The binding site on Unc-45 myosin chaperone B from Clupeocephala poses a mixed chemical problem. Its largely helical surface sets nonpolar side chains among amides and charges, so a binder must cover the former while satisfying the latter.

Target sequence: MTMGEIADPVQLKDEGNKHFQAGEIDKAIECYTKAIKFSKDKKALAVIYRNRSACFLKKVRILYTLQAYIKHILFQH

Starting antibody Fv: VH: QVQLQESGPGLVAPSQSLSITCTVSGFSLTSYPVNWVRQPPGKGLEWLGMIKPGGSTSYNSALKSRLSISKDNSKSQVFLKMNSLHTDDTARYYCARSNQVSFDYWGQGTTLTVSS VL: DIVLTQSPASLSASVGETVTITCRASGNINYGLAWYQQKQGKSPQLLVYYSFMLQDGVPSRFSGSGSGTQYSLKINSLQPDDFGSYYCQHKSRSSSTFGGGTKLEIK

The predicted pose of the binder on its target:
């Protein structure tokens, strides 16, 4: 195992949280996904999975909002 | 490392104007909005308004006619001005940084008393 | 113009009890709710954002839940340090509003 393969899941989760707060959703997903990979604690995993699901919820809302706007434009023309 | 600190006059007479300064450190006013919130003694939190990184402002609609928020990015300062003060404006005034989901850092607040 | 109705306005409880505070929004806020704790004489401190995400450093006995218009903050196994006031908040890009607050007192 190299130094690059040893990662702290708590630090990765905290980094994901910071990206989520900044609105950087794809970066947050990446951090949470890495945190899941290296986490061995069941309670910690549940929190990280839940936090990652928030990212997907926000992405779905963004796509839905864009879809509604496109639909509005189509009805205007 | 992120800090916000309010400073103001403390005591002001009715009908006068208030000016409170929020001095920030640990972040740039070009990157984060700053919000103003007040709390009358024994009561809840009331949002007053905000200034965005680009300088645009938004205000509580009930108070908008009396409020003005501005900033000086180079001095790391945000200013709250409130005109036509009443005794009901007596409160602790806070500035707070916001991100996409919350107000993550708050100043300690400064007390304004409006009294003759 | 979202209005947040917080309940109860005050609550007495003993150390070790579990309490729940509720926040009802006048319209769907899609998880866009934060919770703050304010101890007497102190600034508010963020506990929870996006309905259920715990701020770094907040003990896991605090948890948030809810969606749509109905949201809750749960505090398991109350500690002496947990007594104070609690506020819910919704923010948009151009506005913010707070609930009326809940004062949590020692019984």
């Amino acid at each position: 195992m190299t130094m690059g393969e040893i990662a702290d899941p708590v630090q990765l989760k905290d980094e994901g949280n910071k990206h989520f707060q900044a609105g950087e959703i794809d970066k947050a997903i990446e951090c949470y996904t890495k945190a899941i990979k290296f986490s061995k604690d069941k309670k910690a995993l549940a929190v990280i999975y839940r936090n990652r699901s928030a990212c997907f919820l926000k992405k779905v809302r963004i796509l839905y909002t864009l879809q509604a706007y496109i639909k509005h434009i189509l009805f205007q023309h | 490392q992120v800090q916000l600190q309010e400073s103001g006059p403390g005591l002001v007479a009715p009908s006068q104007s208030l000016s409170i300064t929020c001095t920030v450190s640990g972040f740039s006013l070009t990157s984060y909005p700053v919000n103003w919130v007040r709390q009358p003694p024994g009561k809840g939190l009331e949002w007053l308004g905000m200034i965005k990184p680009g300088g645009s402002t938004s205000y509580n609609s009930a108070l908008k006619s009396r409020l003005s928020i501005s900033k000086d990015n180079s001095k790391s300062q945000v200013f709250l001005k409130m005109n036509s003060l009443h005794t009901d404006d007596t409160a602790r005034y806070y500035c707070a940084r916001s991100n996409q989901v919350s107000f993550d850092y708050w100043g300690q607040g400064t007390t304004l008393t409006v009294s003759s | 113009d979202i209005v947040l109705t917080q309940s109860p306005a005050s609550l007495s409880a003993s150390v070790g009890e579990t309490v729940t505070i509720t926040c009802r929004a006048s319209g769907n806020i899609n998880y866009g709710l934060a919770w703050y704790q304010q101890k007497q004489g102190k600034s508010p401190q963020l506990l929870v954002y996006y309905s259920f995400m715990l701020q770094d450093g907040v003990p896991s006995r605090f948890s948030g839940s809810g969606s749509g218009t109905q949201y809750s903050l749960k505090i398991n196994s109350l500690q002496p340090d947990d007594f104070g006031s609690y506020y819910c908040q919704h923010k948009s890009r151009s506005s913010s509003t707070f609930g009326g607050g809940t004062k949590l007192e020692i019984k």

Numbering is sequential along each chain. Binder residues are marked heavy or light, and all others belong to the target. Every structure and outcome here is computed, not measured. Each step edits the running best, initially the starting design.

## Step 1: heavy Q100K

Heavy Gln100, in CDR-H3, makes a backbone-to-backbone hydrogen bond with target Gln21 and touches Gln21, Ala22 and Gly23. The model suggests that Q100K leaves affinity far lower than before. No reliable pose emerges, but a long cationic side chain may suit this uncharged patch poorly.

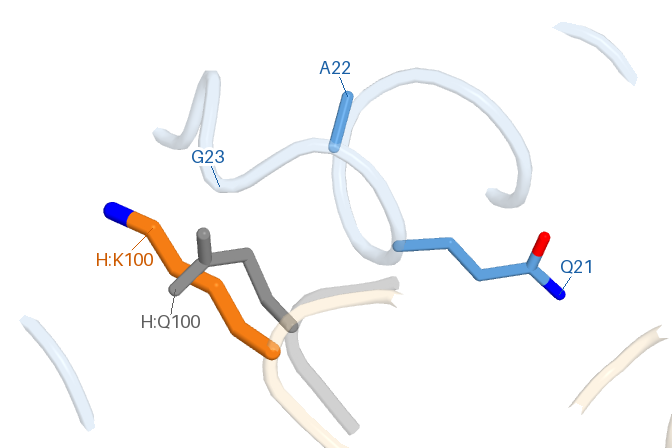
Heavy Q100K, overlaid on the earlier pose, near target Gln21, Ala22 and Gly23, with the old side chain gray, the new one orange and target residues blue. In every panel, a dashed line is a polar contact in that particular model; only those that persist from model to model count as bonds in the text.

## Step 2: light Y31I

Light Tyr31, in CDR-L1, rests against target Leu57. For Y31I, predicted affinity is far below the running best. The binding geometry is uncertain; isoleucine may lack the reach of the ring.

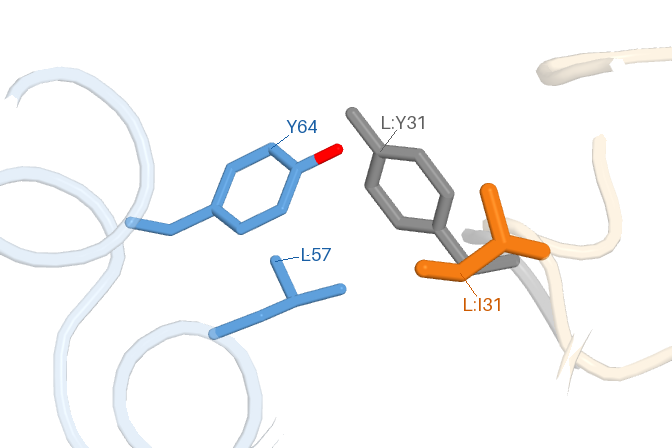
Light Y31I with target Leu57 and Tyr64.

## Step 3: light Y49L

Light Tyr49, a framework residue, contacts target Phe20 and Gln21 and hydrogen-bonds to the latter. The model output for Y49L is severely impaired binding, with no dependable pose. Leucine lacks both the ring and the hydroxyl, so either could matter.

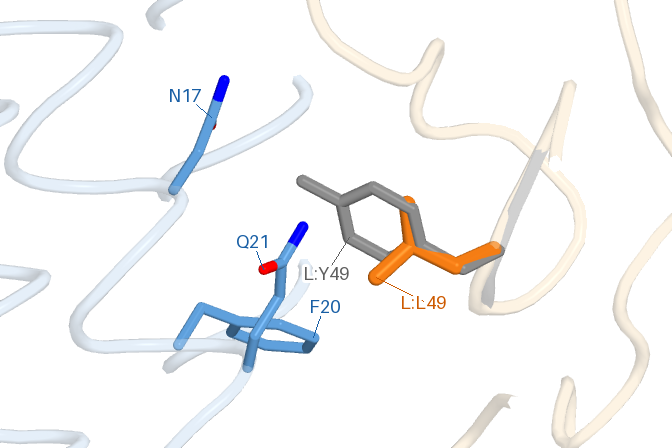
Light Y49L, overlaid on the earlier pose, with target Asn17, Phe20 and Gln21.

## Step 4: light M53V

Light Met53, in CDR-L2, lies against target Phe20 and Asn51. The model suggests that M53V sharply lowers affinity. It cannot place the variant confidently; short, β-branched valine may leave this space underfilled.

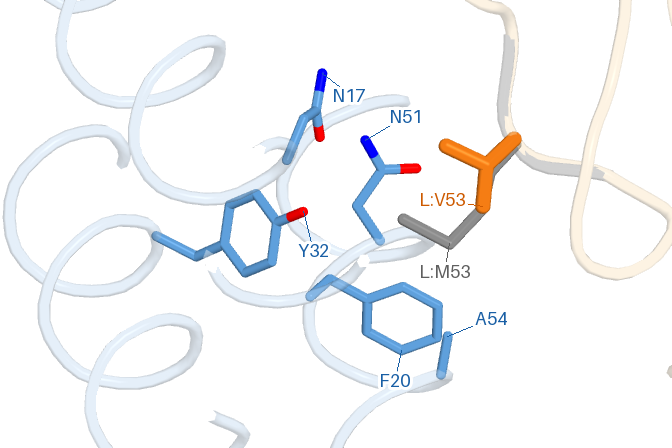
Light M53V, overlaid on the earlier pose, with target Phe20, Asn51 and Ala54.

## Step 5: heavy N99R + light L54F

Heavy Asn99 touches target Gln21, while light Leu54 only grazes Asn17. With N99R + L54F, predicted affinity falls far below the running best. Both edits add bulk, but no trustworthy pose results and neither can be singled out.

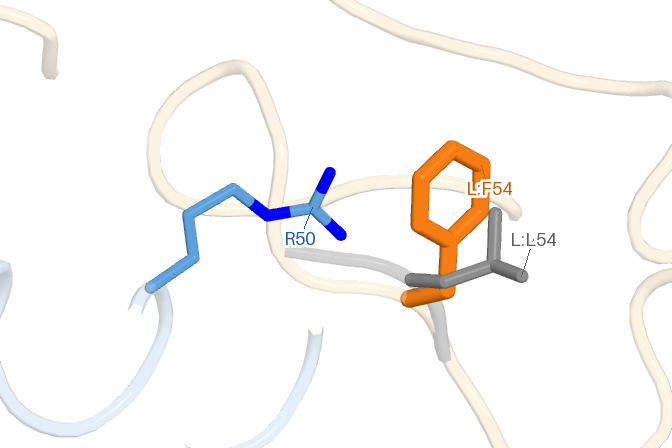
Light L54F, overlaid on the earlier pose, with target Arg50.

## Step 6: light Y49T + M53T

Light Tyr49 and Met53 both contact target Phe20, and also reach Gln21 and Asn51, respectively. The model output for Y49T + M53T is greatly weakened binding, without a settled pose. The small polar replacements probably cover Phe20 poorly, though their effects cannot be separated.

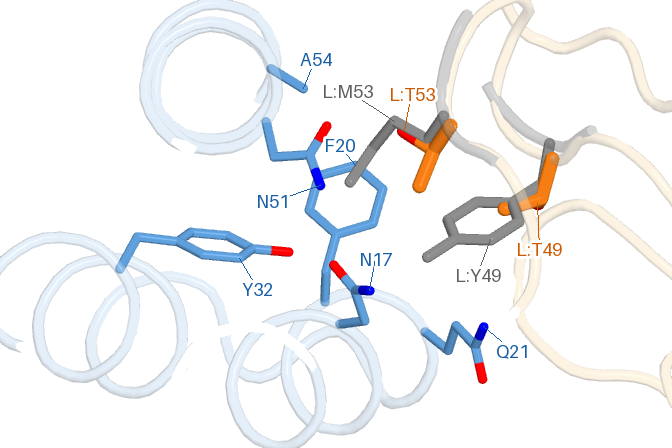
Light Y49T + M53T, overlaid on the earlier pose, with target Phe20, Gln21 and Asn51.

## Step 7: heavy V101G + light Y50I

Heavy Val101 touches target Gln21, and light Tyr50 spans Phe20, Ala54 and Lys58. The model suggests that V101G + Y50I leaves affinity much lower. The pose is unresolved; both edits remove contact surface, and either could be responsible.

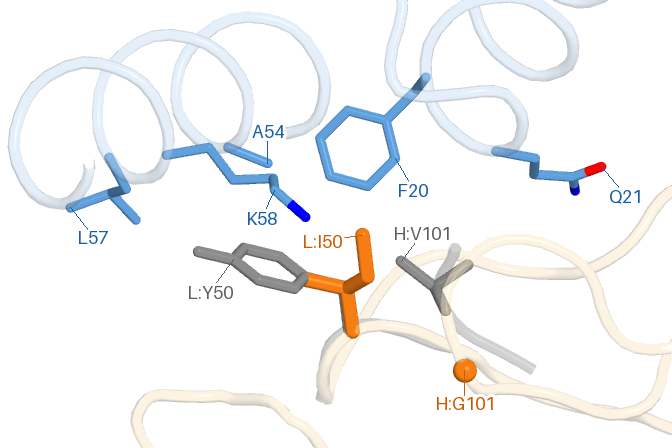
Heavy V101G + light Y50I, overlaid on the earlier pose, with target Phe20, Gln21, Ala54 and Lys58.

## Step 8: light Y49F

This edit removes the hydroxyl of light Tyr49, which contacts target Phe20 and hydrogen-bonds to Gln21. For Y49F, predicted affinity is higher, and the edit is carried forward. The ring loses the hydrogen bond but contacts Asn17 as well as Phe20 and Gln21. Light Leu54 gains a backbone hydrogen bond to Asn17, while heavy Gln100 leaves Gly23. Given the leucine result, the ring appears to be what matters.

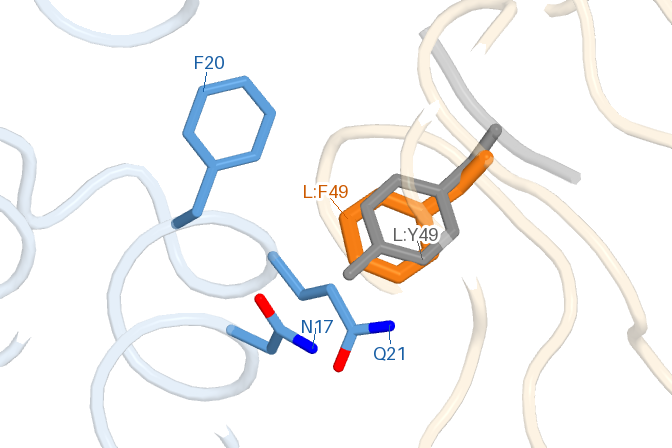
Light Y49F with target Asn17, Phe20 and Gln21.

## Step 9: light F52D

Light Phe52 lies against target Arg50 and Ala54, its backbone hydrogen-bonded to Arg50. The model output for F52D is strongly impaired binding. Aspartate keeps the Arg50 contacts but forms no salt bridge, and both it and light Tyr50 lose Ala54. New contacts from light Met53 to Tyr32, and from light Leu54 to Lys13 and Val47, do not compensate. Nonpolar cover of Ala54 seems more valuable than a charge near Arg50.

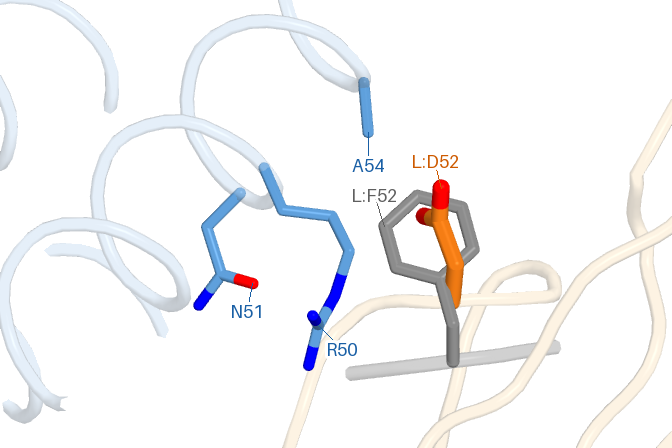
Light F52D with target Arg50, Asn51 and Ala54.

## Step 10: light M53L

In the running best, light Met53 touches target Phe20, Asn51 and Ala54. The model suggests that M53L leaves affinity far lower. No credible pose is available, and the contacts do not explain so large an effect from so conservative an edit.

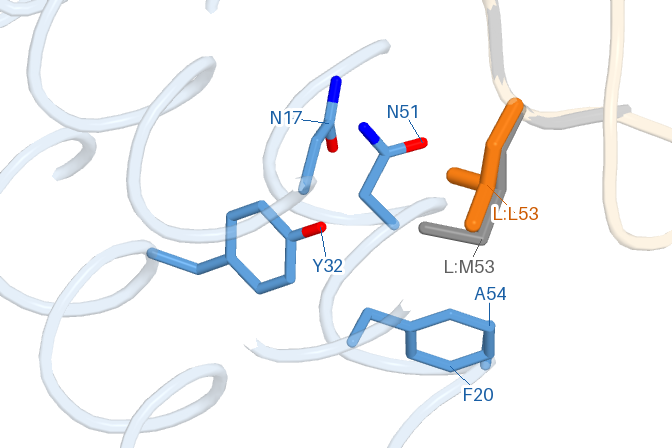
Light M53L, overlaid on the earlier pose, with target Phe20, Asn51 and Ala54.

## Step 11: heavy Q100T

Heavy Gln100 now touches target Gln21 and Ala22, retaining its backbone bond to Gln21. With Q100T, predicted affinity exceeds the running best, and the edit is kept. Threonine preserves these contacts and adds a hydrogen bond to the Gln21 backbone. Its short side chain probably holds a hydroxyl close to the main chain, which lysine cannot do.

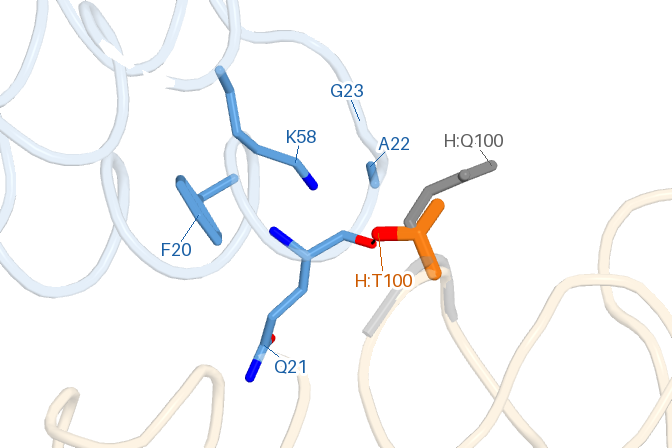
Heavy Q100T with target Gln21, Ala22 and Gly23.

## Step 12: light N30E

Light Asn30 touches target Arg61. The model output for N30E is essentially unaltered binding, so the running best stands. Glutamate forms a salt bridge with Arg61, but the cost of desolvating both charges may cancel the benefit.

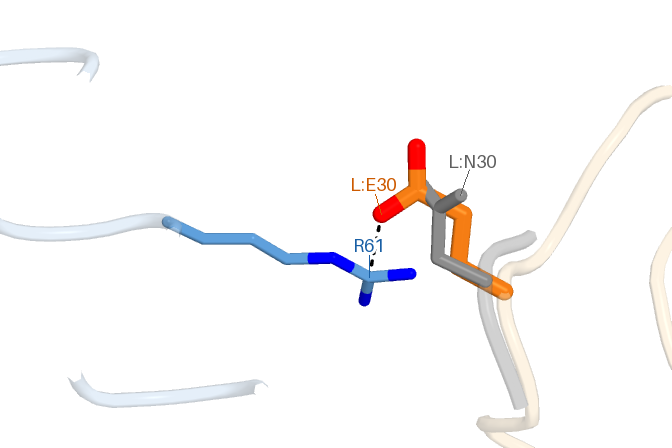
Light N30E with target Arg61.

## Step 13: light N30E + M53F

Light Asn30 meets target Arg61, and light Met53 meets Phe20, Asn51 and Ala54. The model suggests that N30E + M53F leaves affinity about where it was, and neither edit is kept. The salt bridge recurs, phenylalanine keeps methionine's partners, and light Tyr50 loses Lys58. Since N30E alone is neutral, the ring appears tolerated here.

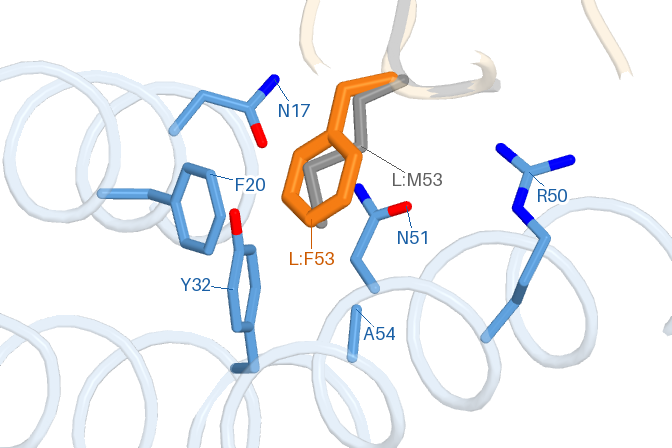
Light M53F with target Phe20, Asn51 and Ala54.

## Step 14: heavy V101L

Heavy Val101 contacts target Gln21. For V101L, predicted affinity is lower than the running best. Leucine also reaches Phe20, but light Phe49 loses Phe20, light Phe52 loses Ala54, and light Leu54 loses its bond to Asn17. The larger side chain seems to displace more useful light-chain contacts.

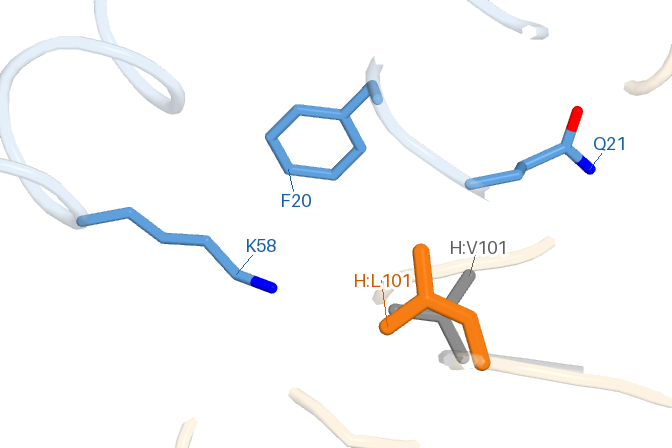
Heavy V101L with target Phe20, Gln21 and Lys58.

## Step 15: heavy N99D + light F52D

Heavy Asn99 touches target Gln21, and light Phe52 covers Arg50 and Ala54. The model output for N99D + F52D is severely impaired binding, with an uncertain pose. F52D alone caused a large predicted loss earlier and may suffice here, leaving the effect of N99D unknown.

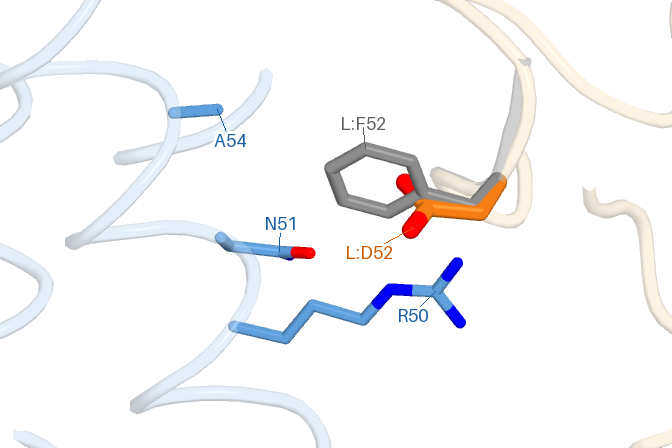
Light F52D, overlaid on the earlier pose, with target Arg50, Asn51 and Ala54.

## Step 16: light M53L + D56N

Light Met53 contacts target Phe20, Asn51 and Ala54. Light Asp56 hydrogen-bonds to Asn17 and forms a salt bridge with Lys18, but sits against the like-charged Asp14. The model suggests that M53L + D56N raises affinity, and both edits are carried forward.

Leucine keeps methionine's partners. Asparagine gives up the salt bridge, retains the Asn17 bond and adds one to the Asp14 backbone. Relief of charge repulsion is plausible, but D56N is never tested alone. The contrast with step 10 suggests that the effect of leucine depends on context, which now also includes heavy Thr100.

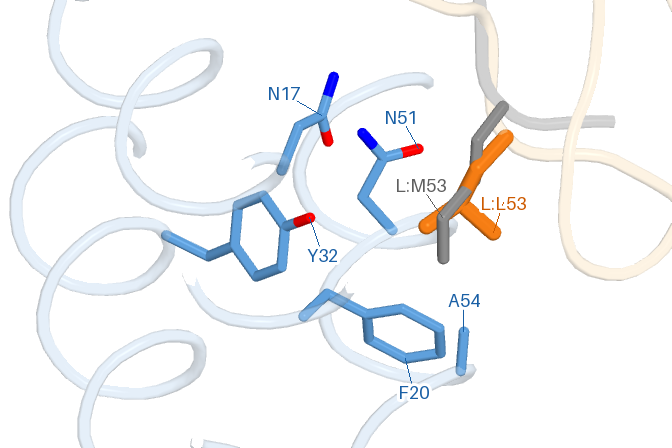
Light M53L with target Phe20, Asn51 and Ala54.

## Step 17: light Q55H

Light Gln55 hydrogen-bonds to target Gln21. With Q55H, predicted affinity is similar to the running best, and the edit is not kept. Histidine preserves the bond, while light Asn30 loses Arg61. Either polar side chain seems able to serve.

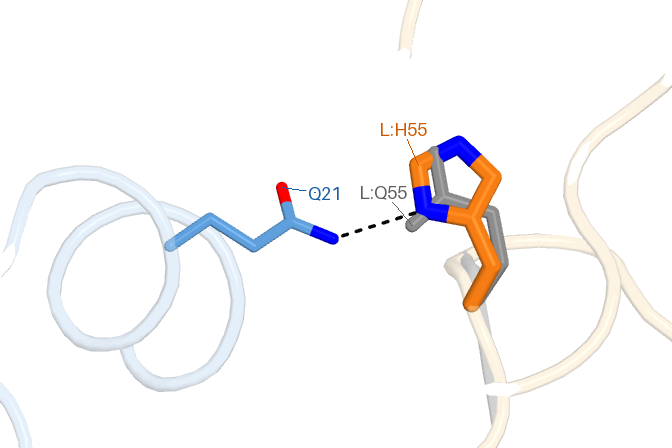
Light Q55H with target Gln21.

## Step 18: light N56S

Light Asn56 touches target Asp14 and hydrogen-bonds to its backbone and to Asn17. The model output for N56S is impaired binding. Serine still bonds to both residues, but no longer to the Asp14 backbone, and light Tyr50 loses Lys58. The longer amide may fit better, suggesting that neutrality alone is not enough.

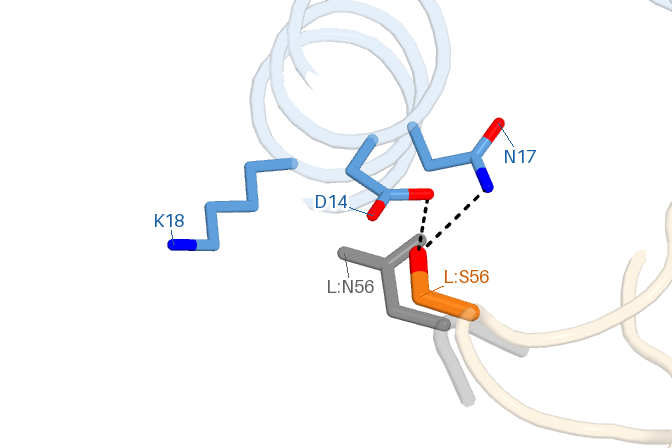
Light N56S with target Asp14, Asn17 and Lys18.

## What the predictions favor

The best design overall carries heavy Q100T and light Y49F + M53L + D56N. Its interface is modelled with confidence, and its predicted binding is far better than that of the start.

Final sequence: VH: QVQLQESGPGLVAPSQSLSITCTVSGFSLTSYPVNWVRQPPGKGLEWLGMIKPGGSTSYNSALKSRLSISKDNSKSQVFLKMNSLHTDDTARYYCARSNTVSFDYWGQGTTLTVSS VL: DIVLTQSPASLSASVGETVTITCRASGNINYGLAWYQQKQGKSPQLLVFYSFLLQNGVPSRFSGSGSGTQYSLKINSLQPDDFGSYYCQHKSRSSSTFGGGTKLEIK

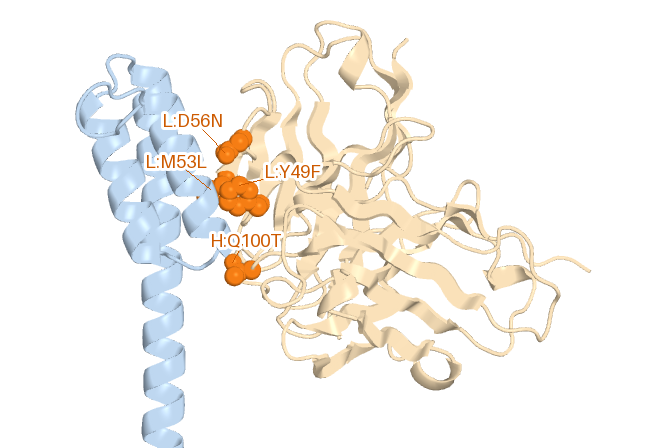
The final complex, with the target pale blue, the binder pale orange and side chains that differ from the start as orange spheres.

The predictions favor nonpolar cover of target Phe20, Ala54 and Leu57. This comes from phenylalanine at light 49, aromatic rings at light 31, 50 and 52, and a sizeable hydrophobic residue at light 53, where leucine is context-dependent.

Around this patch, they favor neutral hydrogen bonding. Target Gln21 pairs with threonine at heavy 100 and glutamine or histidine at light 55. Asp14 and Asn17 pair with asparagine at light 56, and Asn17 also with the light Leu54 backbone.

They disfavor replacing the rings with aliphatic or acidic residues, and also disfavor valine at light 53, serine at light 56, lysine at heavy 100 and leucine at heavy 101. A salt bridge to target Arg61 brings no predicted gain.